# Designing a minibinder for a fungal CutC homolog

A valine, flanked by a glutamate and a phenylalanine, offers a greasy foothold on one helix of our target, a copper homeostasis protein CutC homolog from Sclerotiniaceae. The binder is a 70-residue miniprotein. All structures and binding effects here come from modeling, and none has been tested at the bench.

Target: MSPHPNTLHLEIATFTRSSALLALKSGAQRIELCSHKDKDGLTPDVQDFLGVSSAAEVFRSGAREYDGGLGEESQGEEELGKVDRDDKERVDGSLTVSFPKEINVMVRPIDNSCPGPGPNEDFRVGDEVFERMKEEIRRFRSLGASGFVFGILKDSDVDVSGGNVKRGLIIDKERCAELIKIAREGKHGENVRCTFHRAFDRIDVSRMEEQLEILITLNFTSLLTSGGAISAIQGIPQIAKLVRQAAGRIDIIVGGGVRSENLEGLMMGTGAGWFHSSAVTGEGENVDGHEVRSLREMLGRV

Starting binder: MVRLRLSRPILLAFLQAIRSVVPFPDDDQARIGGTDPDDDWVDVTIDDDLFDQLLRDEYGIDPDDLRRRR

Here is the predicted structure of the unmutated complex.
């Protein structure tokens, strides 16, 4: 049994500006910002992105100003022995406000020709939708976005290595490579995060090993997966295999019904370093701030 | 006064948020520093009371969470 990573991280999927702000306030270390929860998350409104992003920057900048206020500098020639905030945060075990706030933008334009969420969704996109995805990435990059979430599949070609194989869905590596290139264009683009979302779970389990290597070769930062199961709990054995195969070359984000009531089993069973939840406990799409805090506290006990 | 350092893409959204609270702020309420258009970051100075109101009304942030309680 391999030891767990020293740090476990929380990503919260949010579908409104107010939920994203609440999740950040409640301890989320990263937001997956979406719209339209009833469609499993579409590209967010630009104004919602700007509102959430400005709040994160304002919070970080304001916190630094108050930490470095005149009172601390007036305590002498420079109090180099100031309280070690890293140790204090770890000792407390539950810092509810994270200063480094990452926002990943969902890139999934509305597509009225799509059958919608469900077992028949295949994540293939036509040329028009693909052009809109490229335009969306360029737009959010110009507004300062530093992280994106997308996933495009296509029908598999003929399997030339193992004889006749039933057709299935595989990663559209050419289109995904193009999106990554666009996401990483320009100043500071080399560090833009790219996450492949749960479209991966539509790939047959027997092909997930080879398809994970494609994501790594394309330099995706992360993969969000339930291991191909309806829920992460049901997918634990496959997620654990993917984590071992990845070996730190790509972050595996555990998703699919993750809640505080099942998180411990997911932590123990998968070996992953990232956990993704919508943190919705009631009706509708509103994030439950108490649930976010519970998730963050459980992950911080590691 | 509170001094903030904001990225350029966010600056306009921040100024729009201020205008939702005070439509015509004067220099004593909010001021933009550093005008180099090639600088990725811009300094903004904002009145303490206006900043607290902005945090509550536009961002849903309790200013005490920012100030570290005593």
């Amino acid at each position: 049994m391999s030891p767990h990573p020293n740090t476990l991280h929380l990503e919260i999927a949010t579908f409104t500006r107010s939920s994203a702000l609440l999740a950040l306030k409640s301890g989320a270390q990263r937001i997956e910002l979406c719209s339209h929860k009833d469609k499993d998350g579409l590209t967010p409104d630009v104004q919602d992105f700007l509102g959430v992003s400005s709040a994160a920057e304002v919070f970080r900048s304001g916190a630094r100003e108050y930490d470095g206020g005149l009172g601390e500098e007036s305590q002498g020639e420079e109090e180099l022995g100031k309280v070690d905030r890293d140790d204090k945060e770890r000792v407390d075990g539950s810092l509810t406000v994270s200063f480094p706030k990452e926002i990943n933008v969902m890139v999934r334009p509305i597509d009225n020709s799509c059958p919608g969420p469900g077992p028949n969704e295949d994540f293939r996109v036509g040329d028009e939708v693909f052009e809109r995805m490229k335009e969306e990435i360029r737009r959010f990059r110009s507004l300062g976005a530093s992280g994106f979430v997308f996933g495009i599949l296509k029908d598999s070609d003929v399997d030339v290595s193992g004889g006749n194989v039933k057709r299935g869905l595989i990663i559209d590596k050419e289109r995904c490579a193009e999106l990554i290139k666009i996401a990483r264009e320009g100043k500071h683009g080399e560090n833009v995060r790219c996450t492949f979302h749960r479209a991966f779970d539509r790939i047959d389990v027997s092909r997930m090993e080879e398809q994970l290597e494609i994501l790594i070769t394309l330099n995706f930062t992360s993969l969000l997966t339930s291991g191909g199961a309806i829920s992460a709990i049901q997918g634990i054995p496959q997620i654990a295999k993917l984590v071992r195969q990845a070996a730190g070359r790509i972050d595996i984000i555990v998703g699919g019904g993750v809640r505080s009531e099942n998180l411990e089993g997911l932590m123990m069973g998968t070996g992953a370093g990232w956990f993704h939840s919508s943190a919705v406990t009631g009706e509708g799409e509103n994030v439950d701030g108490h649930e976010v805090r519970s998730l963050r506290e459980m992950l911080g006990r590691v | 006064m509170v001094r903030l350092r904001l990225s350029r893409p966010i600056l306009l959204a921040f100024l729009q948020a201020i205008r939702s609270v005070v439509p015509f702020p004067d220099d004593d309420q909010a001021r933009i520093g550093g005008t180099d258009p090639d600088d990725d970051w811009v300094d903004v100075t904002i009145d303490d009371d206006l900043f607290d109101q902005l945090l509550r009304d536009e961002y849903g942030i309790d200013p005490d969470d920012l100030r570290r309680r005593r």

The binder begins with its first strand and first two helices against the target helix carrying Val58. Each mutant is compared with the parent, the best design so far. Mutated residues are always the binder's, and the residues they touch are the target's.

1. How would Ile10Val/Leu66Asn change the interaction? Ile10 rests on target Ser53, Ser54 and Glu57, and Leu66 on Phe59, Gly62, Ala63 and Tyr66. Result: it is predicted to weaken it. No reliable binding pose emerges. Shortening one hydrophobic side chain and making another polar may cost too much packing.

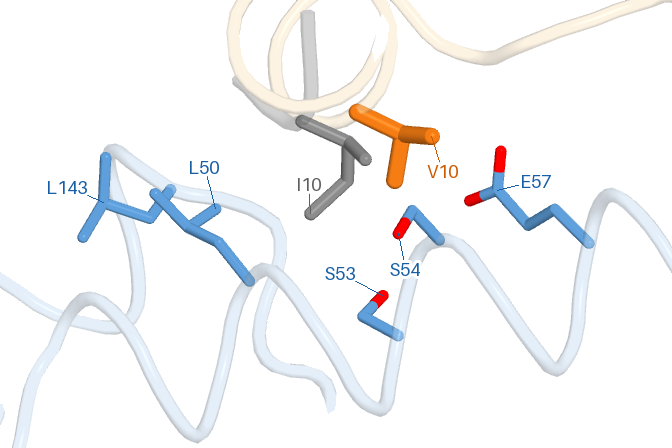
Ile10Val near Ser53, Ser54 and Glu57, with the old side chain gray, the new one orange and target residues blue. Each close-up shows one of several predicted models, with close polar atoms joined by dashes; some don't hold up in repeat predictions, and the text doesn't count them.

2. Does Leu4Met/Arg69Met show enhanced affinity over the parent? Leu4 lies against target Ser61, while Arg69 has no lasting partner. Result: no, predicted affinity is greatly diminished. The model cannot place the binder with confidence, leaving no contacts to explain why.

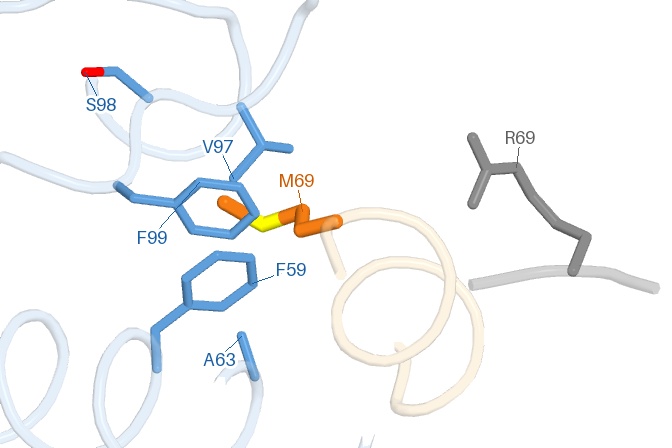
Arg69Met, overlaid on the parent's pose, near target Phe59, Val97 and Phe99.

3. What does Gln16His/Arg67Ile/Arg68Tyr do to the interaction? Gln16 grazes target Gln47, Arg67 hydrogen-bonds to and packs against Tyr66, and Arg68 has no regular contact. Result: it loosens the modeled interaction. The pose is again uncertain. Isoleucine cannot make arginine's side-chain hydrogen bond, which may contribute.

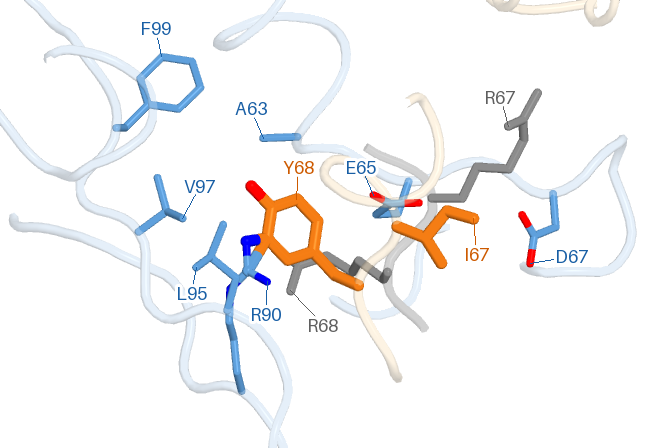
Arg67Ile and Arg68Tyr near target Glu65, Arg90 and Phe99.

4. Does Leu4Met/Phe51Tyr weaken or strengthen the association? Leu4 touches target Ser61, and Phe51 sits on Val58. Result: it is predicted to strengthen it greatly, and this mutant becomes the parent. In a shifted pose, Met4 packs on Glu57 and Val58. Tyr51 contacts Val58, Gly62 and Tyr66 and hydrogen-bonds to Val58's backbone. The hydroxyl plausibly adds an anchor while the ring keeps its packing. Met4 also appeared in mutant 2, so it does not guarantee a gain.

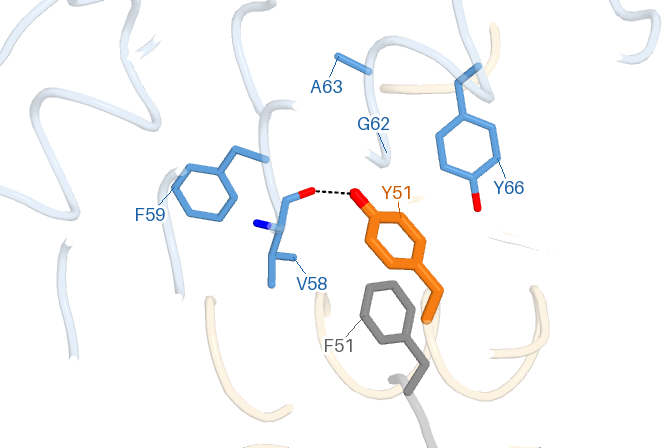
Phe51Tyr beside target Val58, Gly62 and Tyr66.

5. How would Asp48Glu/Arg69Met/Arg70Asn change the interaction? Arg69 brushes target Arg90, and the other two have no consistent partners. Result: it is expected to weaken it sharply, and the parent stays. No dependable pose is found, and the sparse original contacts do not explain the loss.

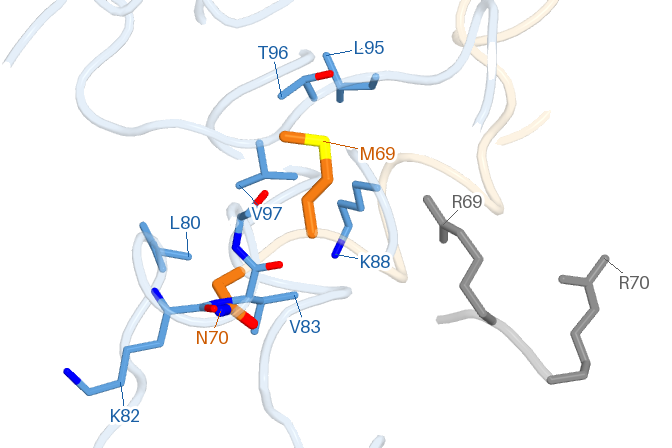
Arg69Met and Arg70Asn, overlaid on the parent's pose, near target Lys88, Leu95 and Val97.

6. Does Trp41Lys/Arg69Met/Arg70Asn show enhanced affinity? Trp41 skims target Gly144 and His188, Arg69 brushes Arg90, and Arg70 has no steady partner. Result: yes, predicted affinity is enhanced, and all three mutations carry forward. The binder repositions, with Met69 against Arg293 and Asn70 packing on Phe99 and hydrogen-bonding to Lys101. Neutral side chains may suit this positively charged patch better than arginines. Lys41 makes no lasting contact, yet mutant 5 had the same tail, so the difference in outcome involves position 41, position 48 or both.

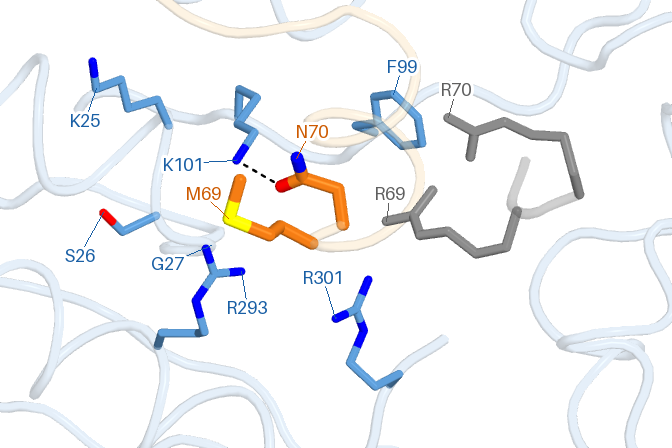
Arg69Met and Arg70Asn near target Phe99, Lys101 and Arg293, with the old binder overlaid on the new pose.

7. What does Ile10Leu/Ala13Val/Tyr51Phe do to the interaction? Ile10 touches target Ser53 and Ser54, Ala13 touches Leu50, and Tyr51 hydrogen-bonds to the backbone of Val58 and Gly62. Result: it loosens the predicted interaction considerably. All three keep their packing partners, but the pose moves and Phe51 cannot form those hydrogen bonds. The missing hydroxyl is a likely cause, though it is not tested alone.

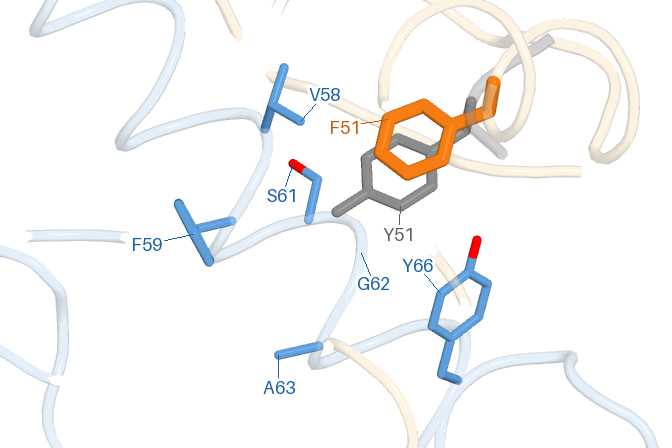
Tyr51Phe beside target Val58 and Gly62.

8. Does Asp39Thr/Asn70Arg weaken or strengthen the association? Asp39 leans on target His188, and Asn70 engages Phe99 and Lys101. Result: it weakens it substantially in the model. Thr39 hardly reaches His188, Arg70 moves to Ala63 and Val97, and binder Met69 leaves Arg293. Arginine may be unwelcome beside the like-charged Lys101.

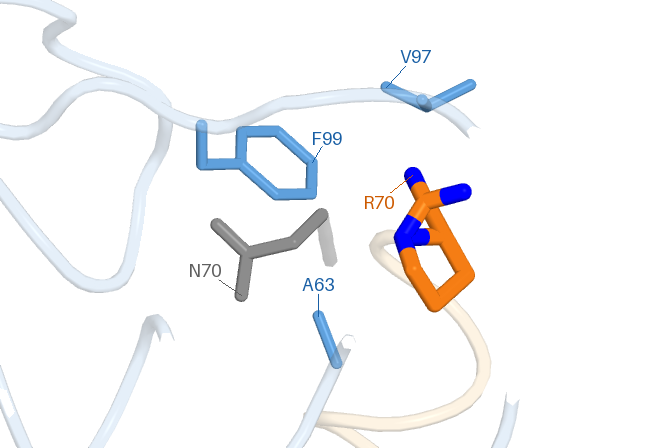
Asn70Arg near target Ala63, Val97 and Phe99, with the old binder overlaid on the new pose.

9. How would Met4Arg/Pro9Tyr/Asn70Glu change the interaction? Met4 covers target Glu57 and Val58, Pro9 meets Leu143, and Asn70 contacts Phe99 and Lys101. Result: it is predicted to weaken it greatly. No convincing pose remains. A charge beside Val58 or a bulky ring replacing proline could each be responsible, and a glutamate that might pair with Lys101 does not rescue the mutant.

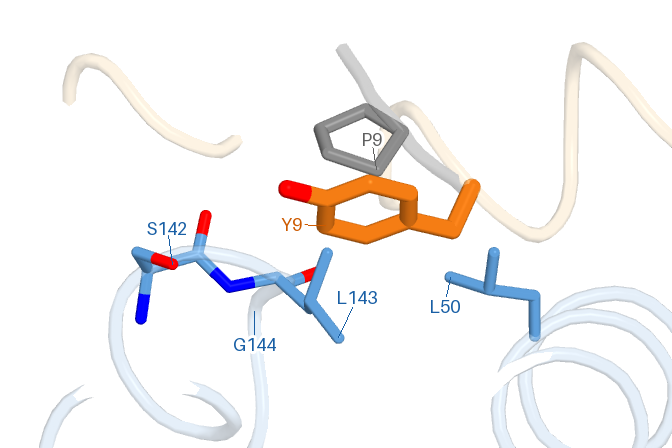
Pro9Tyr, overlaid on the parent's pose, near target Leu50, Leu143 and Gly144.

10. Does Met4Leu/Tyr51Phe/Met69Arg show enhanced affinity? Met4 and Tyr51 both contact target Val58, Tyr51 also binds Gly62, and Met69 lies against Arg293. Result: no, computed affinity is much diminished. Leu4 returns to Ser61, Phe51 keeps only its Val58 packing, and Arg69 just grazes Thr96. Restoring these starting residues appears to pull the binder back toward its original pose.

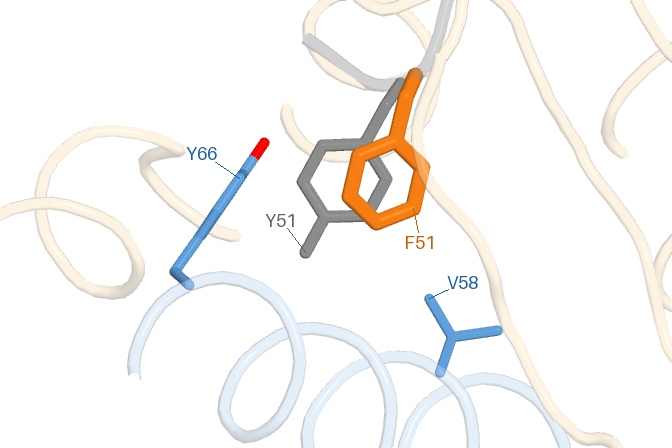
Tyr51Phe near target Val58 and Tyr66, with the old binder overlaid on the new pose.

11. What does Arg3Gln/Asn70Ile do to the interaction? Arg3 lightly touches target Ser61, while Asn70 contacts Phe99 and Lys101. Result: it loosens the predicted interaction. Gln3 gains a backbone hydrogen bond with Ser61, but Ile70 moves to Ala63, and binder Leu66 and Met69 lose Phe59 and Arg293. Without asparagine's amide, the tail seems to slip from its site.

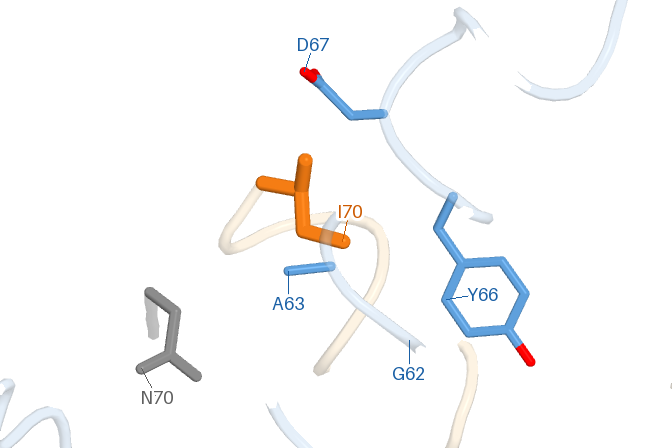
Asn70Ile near target Gly62, Ala63 and Tyr66, with the old binder overlaid on the new pose.

12. Does Met4Leu/Asn70Arg weaken or strengthen the association? Met4 rests on target Glu57 and Val58, and Asn70 on Phe99 and Lys101. Result: it is expected to weaken it markedly. Leu4 only skims Ser61 and Gly62, while Arg70 hydrogen-bonds to the backbone of Phe59 and Gly62. The pose shifts and binder Tyr51 loses its bonds to Val58 and Gly62, a loss the new contacts apparently cannot repay.

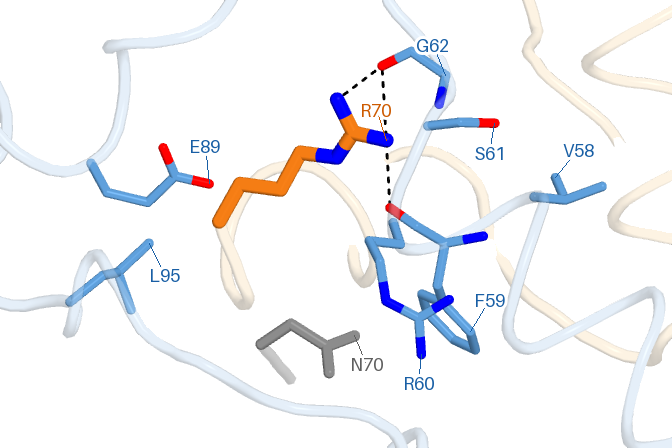
Asn70Arg near target Phe59 and Gly62, with the old binder overlaid on the new pose.

13. How would Phe14Tyr/Arg67Trp change the interaction? Phe14 packs against target Val58, and Arg67 brushes Arg64 and Tyr66. Result: it would weaken it greatly, by prediction. Tyr14 stays on Val58 with no new hydrogen bond, Trp67 finds no stable partner, and binder Tyr51 loses its bond to Gly62 as the pose shifts. An added hydroxyl may help only where it has a partner.

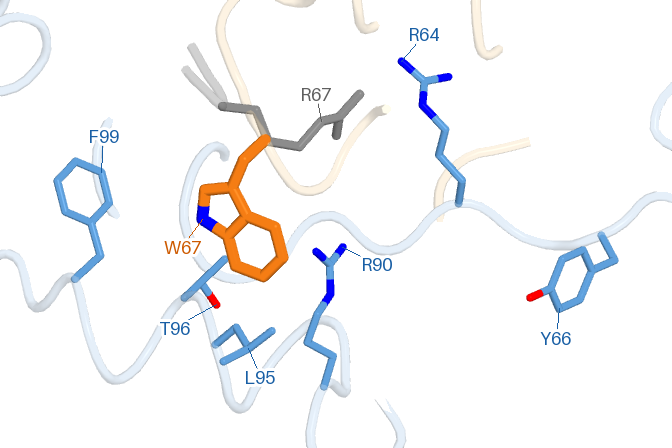
Arg67Trp near target Arg64, Tyr66 and Arg90.

14. Does Asp64Glu/Met69Leu/Asn70Arg show enhanced affinity? Asp64 has no regular contact, Met69 touches target Arg293, and Asn70 meets Phe99 and Lys101. Result: no, predicted affinity is diminished. Glu64 and Leu69 make no lasting contact, Arg70 lands on Tyr66, and binder Met4 loses Glu57. Giving up both tail contacts probably contributes.

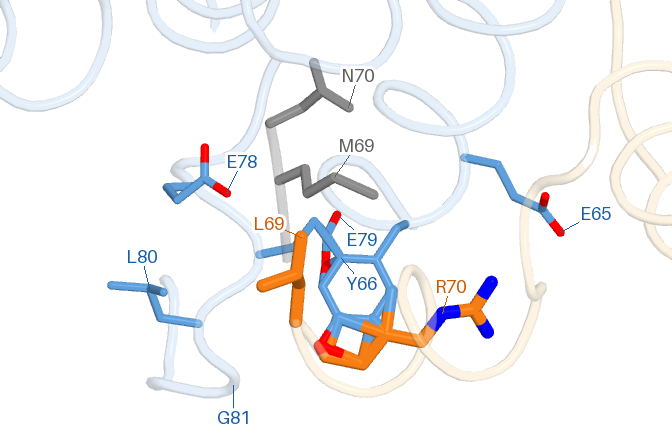
Met69Leu and Asn70Arg near target Glu65 and Tyr66, with the old binder overlaid on the new pose.

The best design is mutant 6, carrying Leu4Met/Trp41Lys/Phe51Tyr/Arg69Met/Arg70Asn. It has a confidently modeled interface and is predicted to bind far better than the start.

Final binder: MVRMRLSRPILLAFLQAIRSVVPFPDDDQARIGGTDPDDDKVDVTIDDDLYDQLLRDEYGIDPDDLRRMN

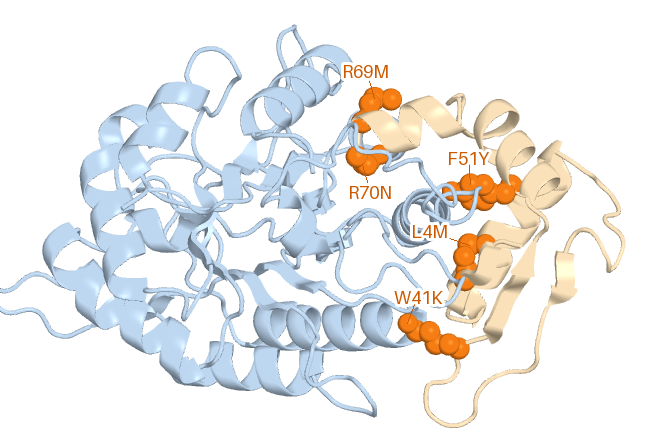
The final complex, with the target pale blue, the binder pale orange and side chains changed from the start as orange spheres.

The predictions favor hydrophobic cover around target Val58 and Phe59, supplied by binder Met4, Phe14, Tyr51, Leu54, Leu55, Tyr59 and Leu66. At binder position 51 they favor tyrosine, whose hydroxyl can reach the target backbone. Compact, nonpolar Pro9, Ile10 and Ala13 fit against target Leu143, Ser53, Ser54 and Leu50. At the tail, they favor flexible Met69 against target Arg293 and small, polar Asn70 beside Phe99 and Lys101.

They disfavor losing the Tyr51 hydroxyl, placing leucine or arginine at binder position 4, and replacing Asn70 with a charged or hydrophobic residue. Because every mutant combines mutations, these preferences remain inferences about individual positions.